# Fitting a nanobody to an OmpA family protein

A surface that mixes greasy side chains with charged ones poses a chemical dilemma: a binder must cover the first without stranding the second away from water. Our site, on an OmpA family protein from Pseudomonas, was such a surface, formed where helices lay beside a strand. The binder was a 113-residue nanobody. Every structure and verdict here came from computation, and no affinity was measured.

The target sequence: MKFDFDKSNVKSQYMPDINNVADFMKQYPSTTTTVAGYTDSVGTDAYNLKLSQRRADAVRAALVNQGVASNRVDAVGHGKANPVATNATAEGRALNRRVEATVQAEAK

The starting nanobody, our first lead: DVQLVESGGGLVQPGGSLRLSCAASESILKPYLMAWYRQGPGEQRELVAVISNLGGTRYADSVKGRFTISRDNAKNMVYLLMSNLRPEDTAVYYCNRPLAGPWGQGTQVTVSS

The predicted pose of the binder on its target:
Amino acid sequence: MKFDFDKSNVKSQYMPDINNVADFMKQYPSTTTTVAGYTDSVGTDAYNLKLSQRRADAVRAALVNQGVASNRVDAVGHGKANPVATNATAEGRALNRRVEATVQAEAK
Amino acid sequence: DVQLVESGGGLVQPGGSLRLSCAASESILKPYLMAWYRQGPGEQRELVAVISNLGGTRYADSVKGRFTISRDNAKNMVYLLMSNLRPEDTAVYYCNRPLAGPWGQGTQVTVSS
Repeated sequence: MKFDFDKSNVKSQYMPDINNVADFMKQYPSTTTTVAGYTDSVGTDAYNLKLSQRRADAVRAALVNQGVASNRVDAVGHGKANPVATNATAEGRALNRRVEATVQAEAK
Repeated sequence: DVQLVESGGGLVQPGGSLRLSCAASESILKPYLMAWYRQGPGEQRELVAVISNLGGTRYADSVKGRFTISRDNAKNMVYLLMSNLRPEDTAVYYCNRPLAGPWGQGTQVTVSS
């Protein structure tokens, strides 16, 4: 899931997948989600930790708005850590502005 | 990083069947939801089926009763058995972890006489 520079809003194109995951989690109440937010390398470490946390919180809020209990979604910002592409190009920085989320089933 | 490779697509007549396969590059599928998506010409990518590591499933209404998602965690495989195929099922099919990346290249399914 990608974000524009300095933005933390969930783009509308991702809302169908959020809705489908939320519906699955409501059907299977033992499932949980871990949401990790990231930035590109532009800006201070402190600013990027806050921005990445806002990105993760936005995805968590979208799931909660669809009826997922808030204690089933863990959201953490990692700032500019763990780049998936070079920060030297605009294209690479766009790939790094992201959220990575996993949905896990738990035993009953 | 996990890479997912889709295979098993092809040309099939209406009413036919295909089994799609999704291979993970690493043995880390076990804790995740896995899903099949499809994207028809000029359309948005849509969810087709979801399966949990415990075997719970959910299907799009358009494929219920015709498609079956399954997984083999020991082999790091996810499958989609498609039966009674219709021209509307023509699309590139992708497997992925919901809300995650990356996307593979997909596998083309074409339903035509």

Numbering runs sequentially along each chain, without an antibody scheme. All mutations were made in the binder, each trial building on the current lead.

## 1. R58H

R58H was predicted to be harmful. In CDR2, Arg58 had rested against target Asp23 and Phe24 and formed a salt bridge with Asp23. Histidine, shorter and mostly neutral, would struggle to replace that charge pair, though the variant had no reliable pose in which to check.

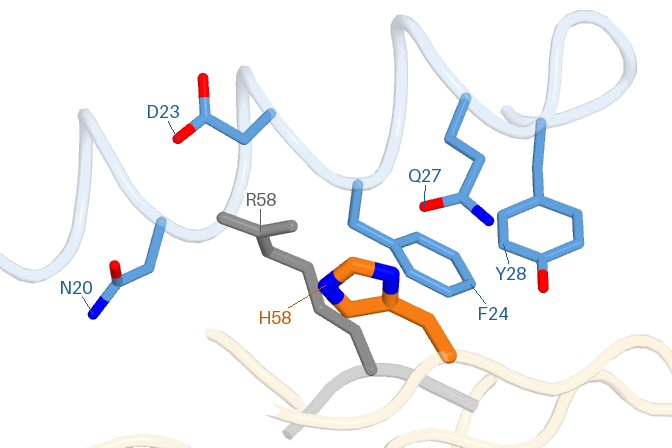
R58H near target Asp23 and Phe24, with the old side chain gray, the new one orange and target residues blue. These views use one predicted model apiece and draw its polar contacts as dashes; some don't hold up in repeat predictions, and the text doesn't count them.

## 2. Y32F, L33Y and R58S

Together, Y32F, L33Y and R58S were expected to hurt badly. In CDR1, Tyr32 had contacted target Thr102, while Leu33 lay against target Phe24 and Val103 and shared a backbone hydrogen bond with the latter. Arg58's salt bridge was given up too. The complex could not be modelled confidently, and no single mutation could be blamed.

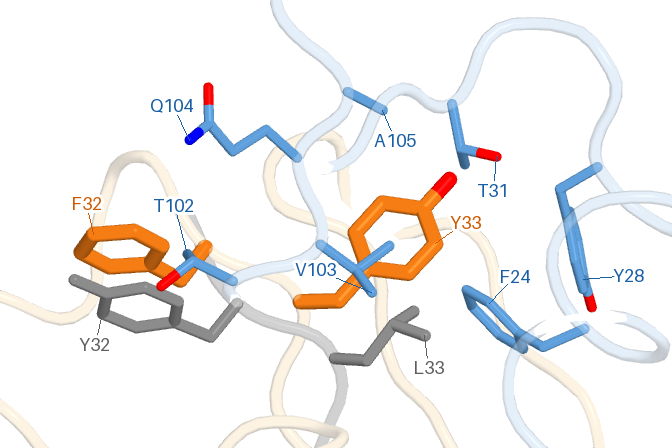
L33Y and Y32F beside target Phe24, Thr102 and Val103.

## 3. P31Q

The prediction for P31Q was harmless, with no clear gain. Pro31 of CDR1 had leaned on target Gln104, whereas glutamine only brushed target Val103 and Gln104. Binder Leu99 picked up a contact with target Met1. Proline's packing seemed dispensable, but the current lead stayed.

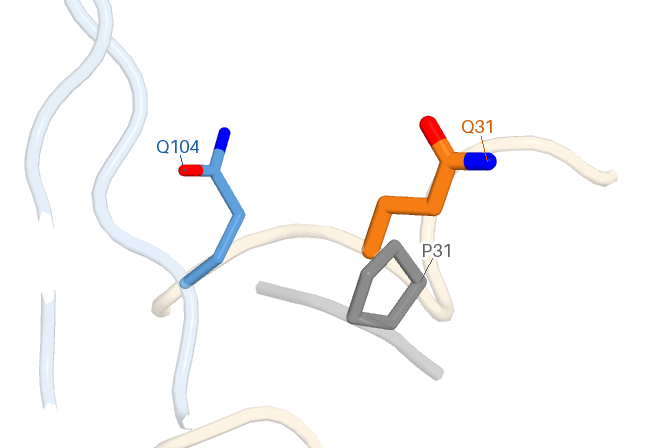
P31Q next to target Gln104.

## 4. L33Y

On its own, L33Y was predicted to be very harmful. Leucine had fitted between target Phe24 on a helix and Val103 on the strand, and tyrosine yielded no dependable pose. A larger ring with a polar hydroxyl probably suited this greasy space poorly. This mutation could have sufficed to explain trial 2.

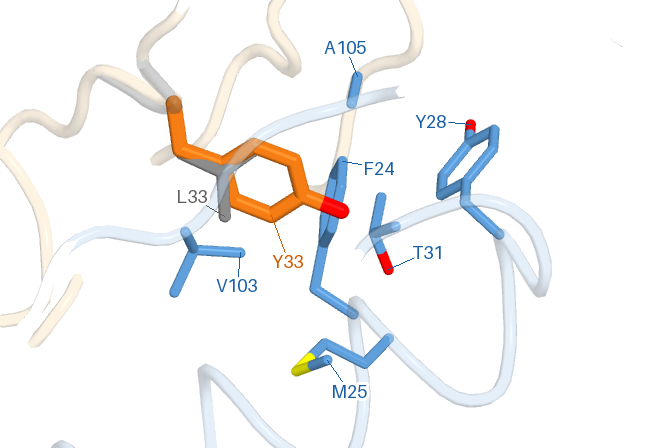
L33Y among target Phe24, Tyr28 and Val103.

## 5. L33P

L33P was also expected to hurt severely, and its placement was uncertain. Proline lacks leucine's reach toward target Phe24, constrains the backbone and has no amide hydrogen to donate. It may have disturbed both the packing and the backbone pairing with target Val103.

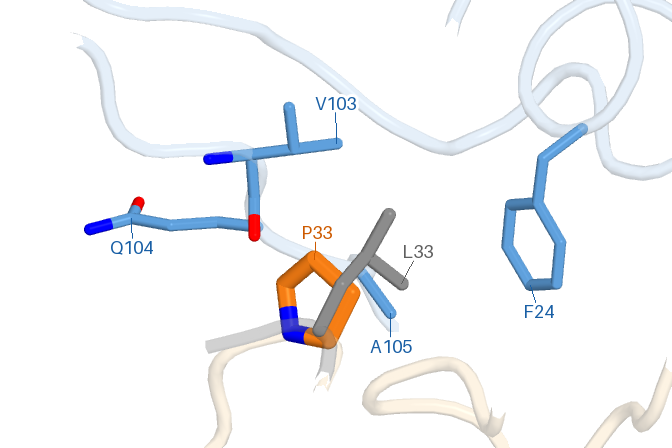
L33P with target Phe24 and Val103.

## 6. N53V

For N53V, the predicted effect was harmful. Asn53 in CDR2 had only grazed target Ala105, and the valine variant found no convincing pose. So faint a contact did not explain the loss; perhaps the loop preferred a polar residue here.

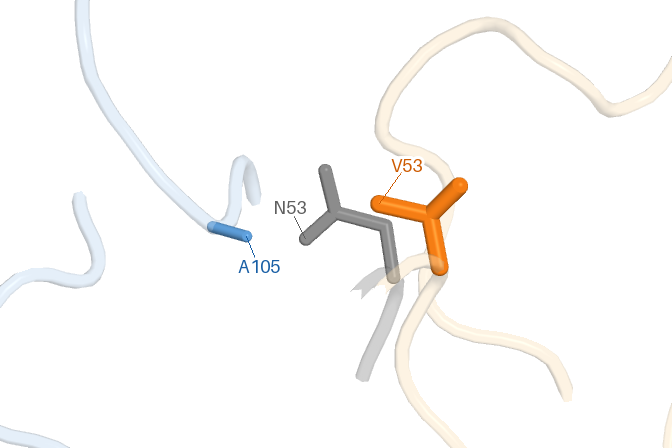
N53V near target Ala105.

## 7. G56L

G56L was predicted to be very helpful. Gly56 in CDR2 had scarcely reached target Phe24 and Tyr28, but leucine settled against both rings, plausibly covering hydrophobic surface that had been left bare. Binder Arg58 lost its salt bridge to target Asp23 and gained contact with target Gln27, so that charge pair was apparently expendable. This variant became the current lead.

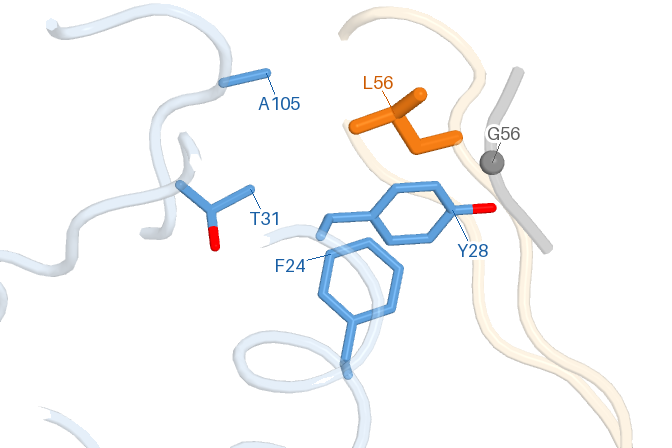
G56L beside target Phe24 and Tyr28.

## 8. P31Y, S52Y and L99V

The combination of P31Y, S52Y and L99V was expected to do great harm. Pro31 had now been touching target Thr102, and Ser52 of CDR2 had sat against target Phe24. Leu99 in CDR3 had packed against target Asp17, Ile18, Val21 and Ala101. No trustworthy pose emerged. Crowding by the tyrosines and valine's shorter reach were both possible causes.

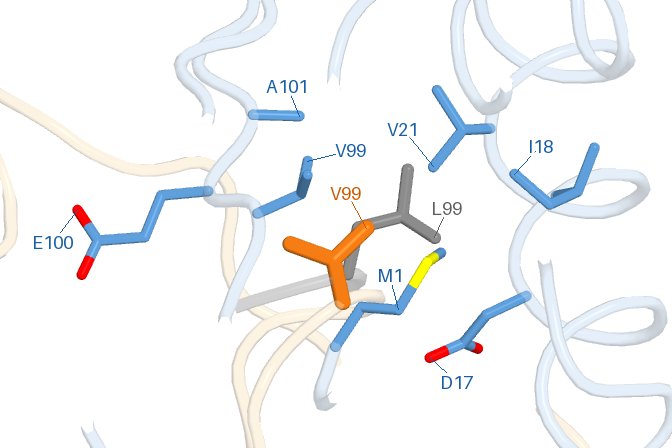
L99V among target Asp17, Ile18, Val21 and Ala101.

## 9. L99F

L99F was predicted to hurt. Phenylalanine kept all four of leucine's packing partners and its backbone hydrogen bond to target Asp17, and added packing and a backbone bond with target Met1. Binder Arg58 regained its salt bridge, and binder Pro98 met target Val21. These gains did not explain the outcome, although the rigid ring may have fitted less comfortably than leucine.

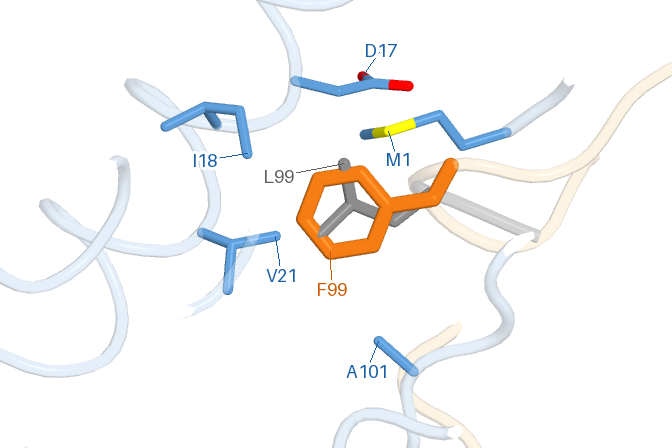
L99F with target Met1, Asp17, Ile18, Val21 and Ala101.

## 10. L33F

A very harmful effect was predicted for L33F. The ring retained contact with target Phe24 and Val103 and reached target Val21, but the surrounding interface shifted. Binder Tyr32 lost its packing against target Thr102, and framework Tyr37 lost its packing against target Asp17. New contacts, including hydrogen bonds to target Asn20 and Met1, did not compensate. With tyrosine and proline also faring poorly, position 33 seemed to need leucine's shape as well as its greasiness.

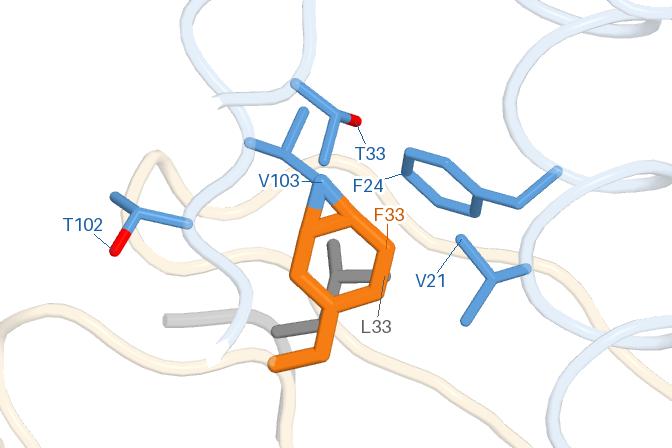
L33F among target Val21, Phe24 and Val103.

## 11. R58H

Tried in the Leu56 background, R58H was again expected to hurt. Histidine preserved arginine's hydrogen bond to target Gln27 and its contact with target Phe24, but no longer packed against target Asp23 or Gln27. Since the current lead had no salt bridge here, arginine's long reach along the helix may have mattered in both backgrounds.

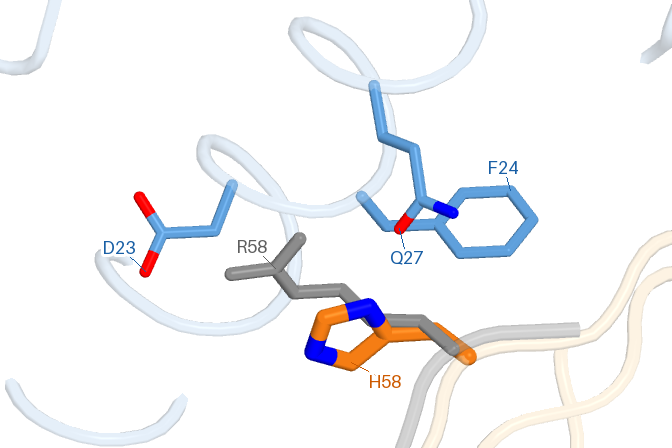
R58H alongside target Asp23, Phe24 and Gln27.

## 12. T57S, L99Y and A100I

T57S, L99Y and A100I were jointly predicted to be very harmful, leaving the binding pose unresolved. Thr57 in CDR2 had hydrogen-bonded to target Tyr28 through its backbone, and Ala100 in CDR3 had skimmed target Met1, Lys2 and Glu100. Tyrosine in Leu99's largely hydrophobic seat was a reasonable suspect after trial 9, but its effect was not isolated.

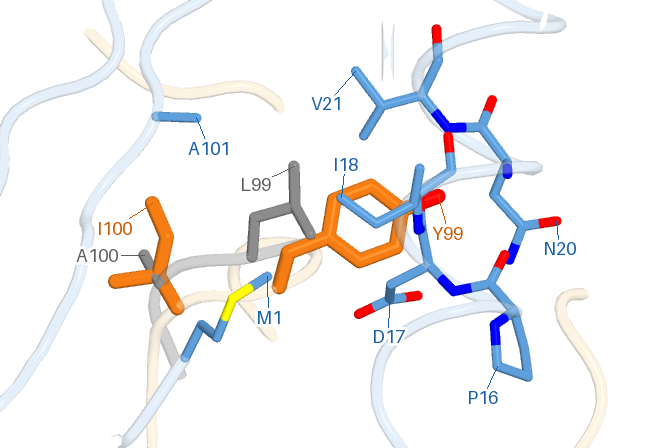
L99Y and A100I near target Met1, Asp17, Ile18 and Val21.

## 13. P98K

P98K was expected to hurt greatly. Pro98 had made only glancing contact with target Asp17, Val21 and Ala101, and the lysine variant could not be placed with confidence. Proline may have held CDR3 in shape for neighboring Leu99, or lysine's charge may have been unwelcome near the nonpolar residues.

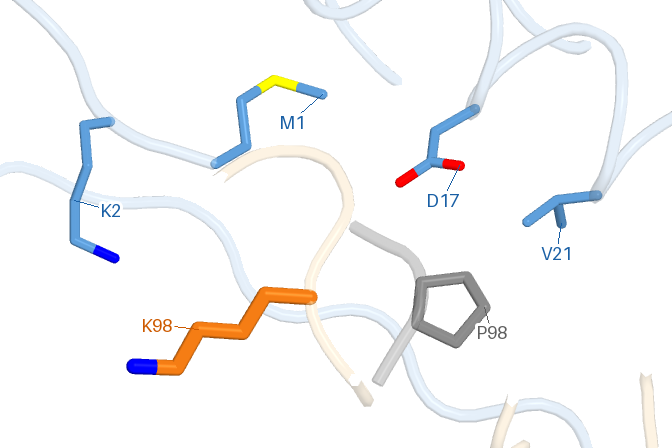
P98K near target Asp17 and Val21.

## 14. L33F, L56Y and R58K

Combining L33F, L56Y and R58K was predicted to be severely harmful. All three original residues had touched target Phe24, and no reliable pose survived their replacement. L33F had already been costly alone, so this trial said little about tyrosine at 56 or lysine at 58.

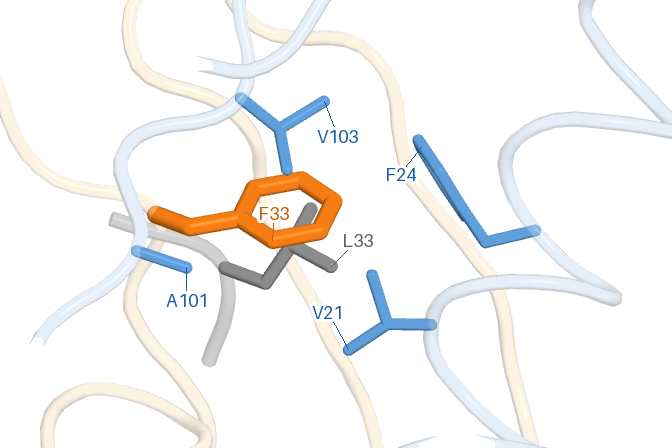
L33F with target Val21, Phe24, Ala101 and Val103.

## 15. P31G, L54V and T57M

As a set, P31G, L54V and T57M were expected to help. Gly31 traded proline's packing against target Thr102 for a backbone-to-backbone hydrogen bond with target Val103. In CDR2, Val54 grazed target Ala105 as leucine had, and Met57 kept the backbone bond to target Tyr28. Glycine's flexibility may have eased pairing with the strand, but the credit could not be divided. All three were carried into the current lead.

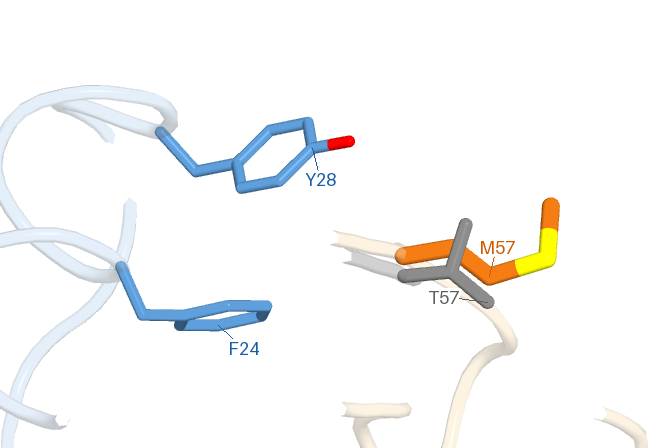
T57M beside target Phe24 and Tyr28.

## 16. N53D

N53D was predicted to be helpful. Neither asparagine nor aspartate made lasting contact with the target, but binder Arg97 in CDR3 gained a salt bridge to target Glu100. The benefit was presumably indirect, perhaps through loop shape or charge balance, and it fitted the polar preference suggested by N53V. Asp53 joined the current lead.

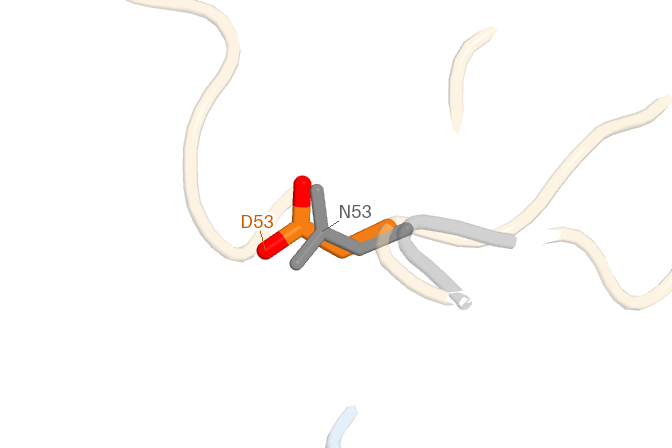
N53D, with no target residue close enough to be drawn.

## 17. G31Y, Y32G and L99S

G31Y, Y32G and L99S together were expected to hurt badly. Gly31 and Leu99 had paired with the target backbone at Val103 and Ala101, respectively. Tyr32 had hydrogen-bonded to target Glu100 and packed against target Ala101 and Thr102. The variant had no credible pose. Removing Tyr32's ring and Leu99's hydrophobic bulk probably weakened the grip along the strand, though the three effects were inseparable.

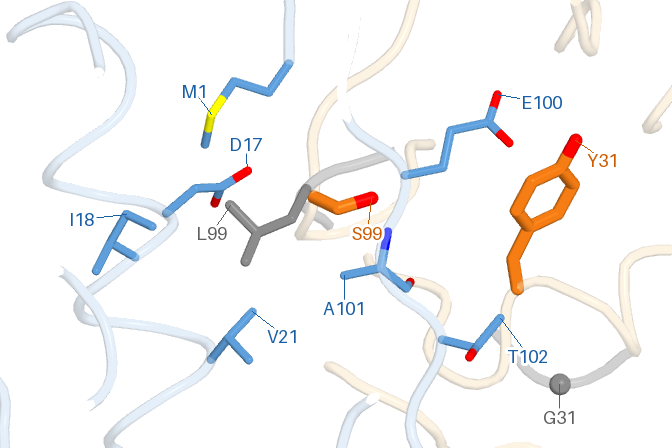
L99S and G31Y near target Ile18, Val21, Ala101 and Thr102.

## What this target wants from a binder

The best design came from trial 16 and carried P31G, N53D, L54V, G56L and T57M. Its interface was modelled confidently, and it was predicted to be far better than the start.

Its sequence: DVQLVESGGGLVQPGGSLRLSCAASESILKGYLMAWYRQGPGEQRELVAVISDVGLMRYADSVKGRFTISRDNAKNMVYLLMSNLRPEDTAVYYCNRPLAGPWGQGTQVTVSS

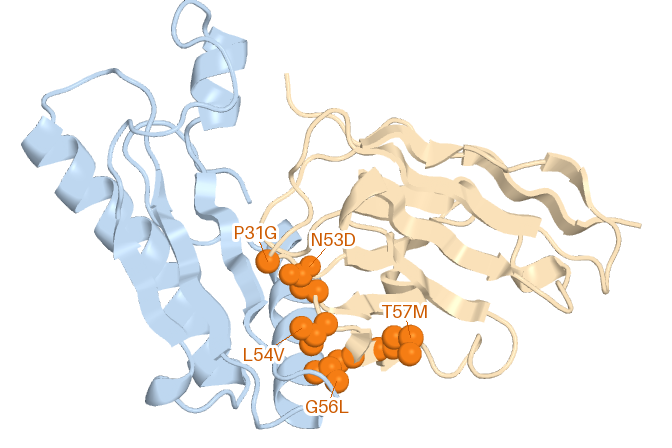
The whole final complex, with the target pale blue, the binder pale orange and side chains that differ from the start as orange spheres.

The predictions favored leucine at three binder positions: 33 against target Val21, Phe24 and Val103; 56 against target Phe24 and Tyr28; and 99 against target Ile18, Val21 and Ala101. Binder Val50 and Ser52 also bordered target Phe24. Along the target strand, the preferred model had backbone bonds from binder Gly31 and Leu99, supported by Tyr32's ring and hydroxyl.

Around this core, the predictions favored long Arg58 over histidine, Pro98 over lysine and aspartate at binder position 53. Binder Tyr37 and Arg97 supplied polar partners for target Asp17 and Glu100, though neither was varied.

They argued against aromatic rings at binder positions 33 and 99, proline at 33 and valine at 53. Covering bare hydrophobic surface was expected to help, whereas enlarging the well-seated leucines was expected to hurt, even when it added contacts.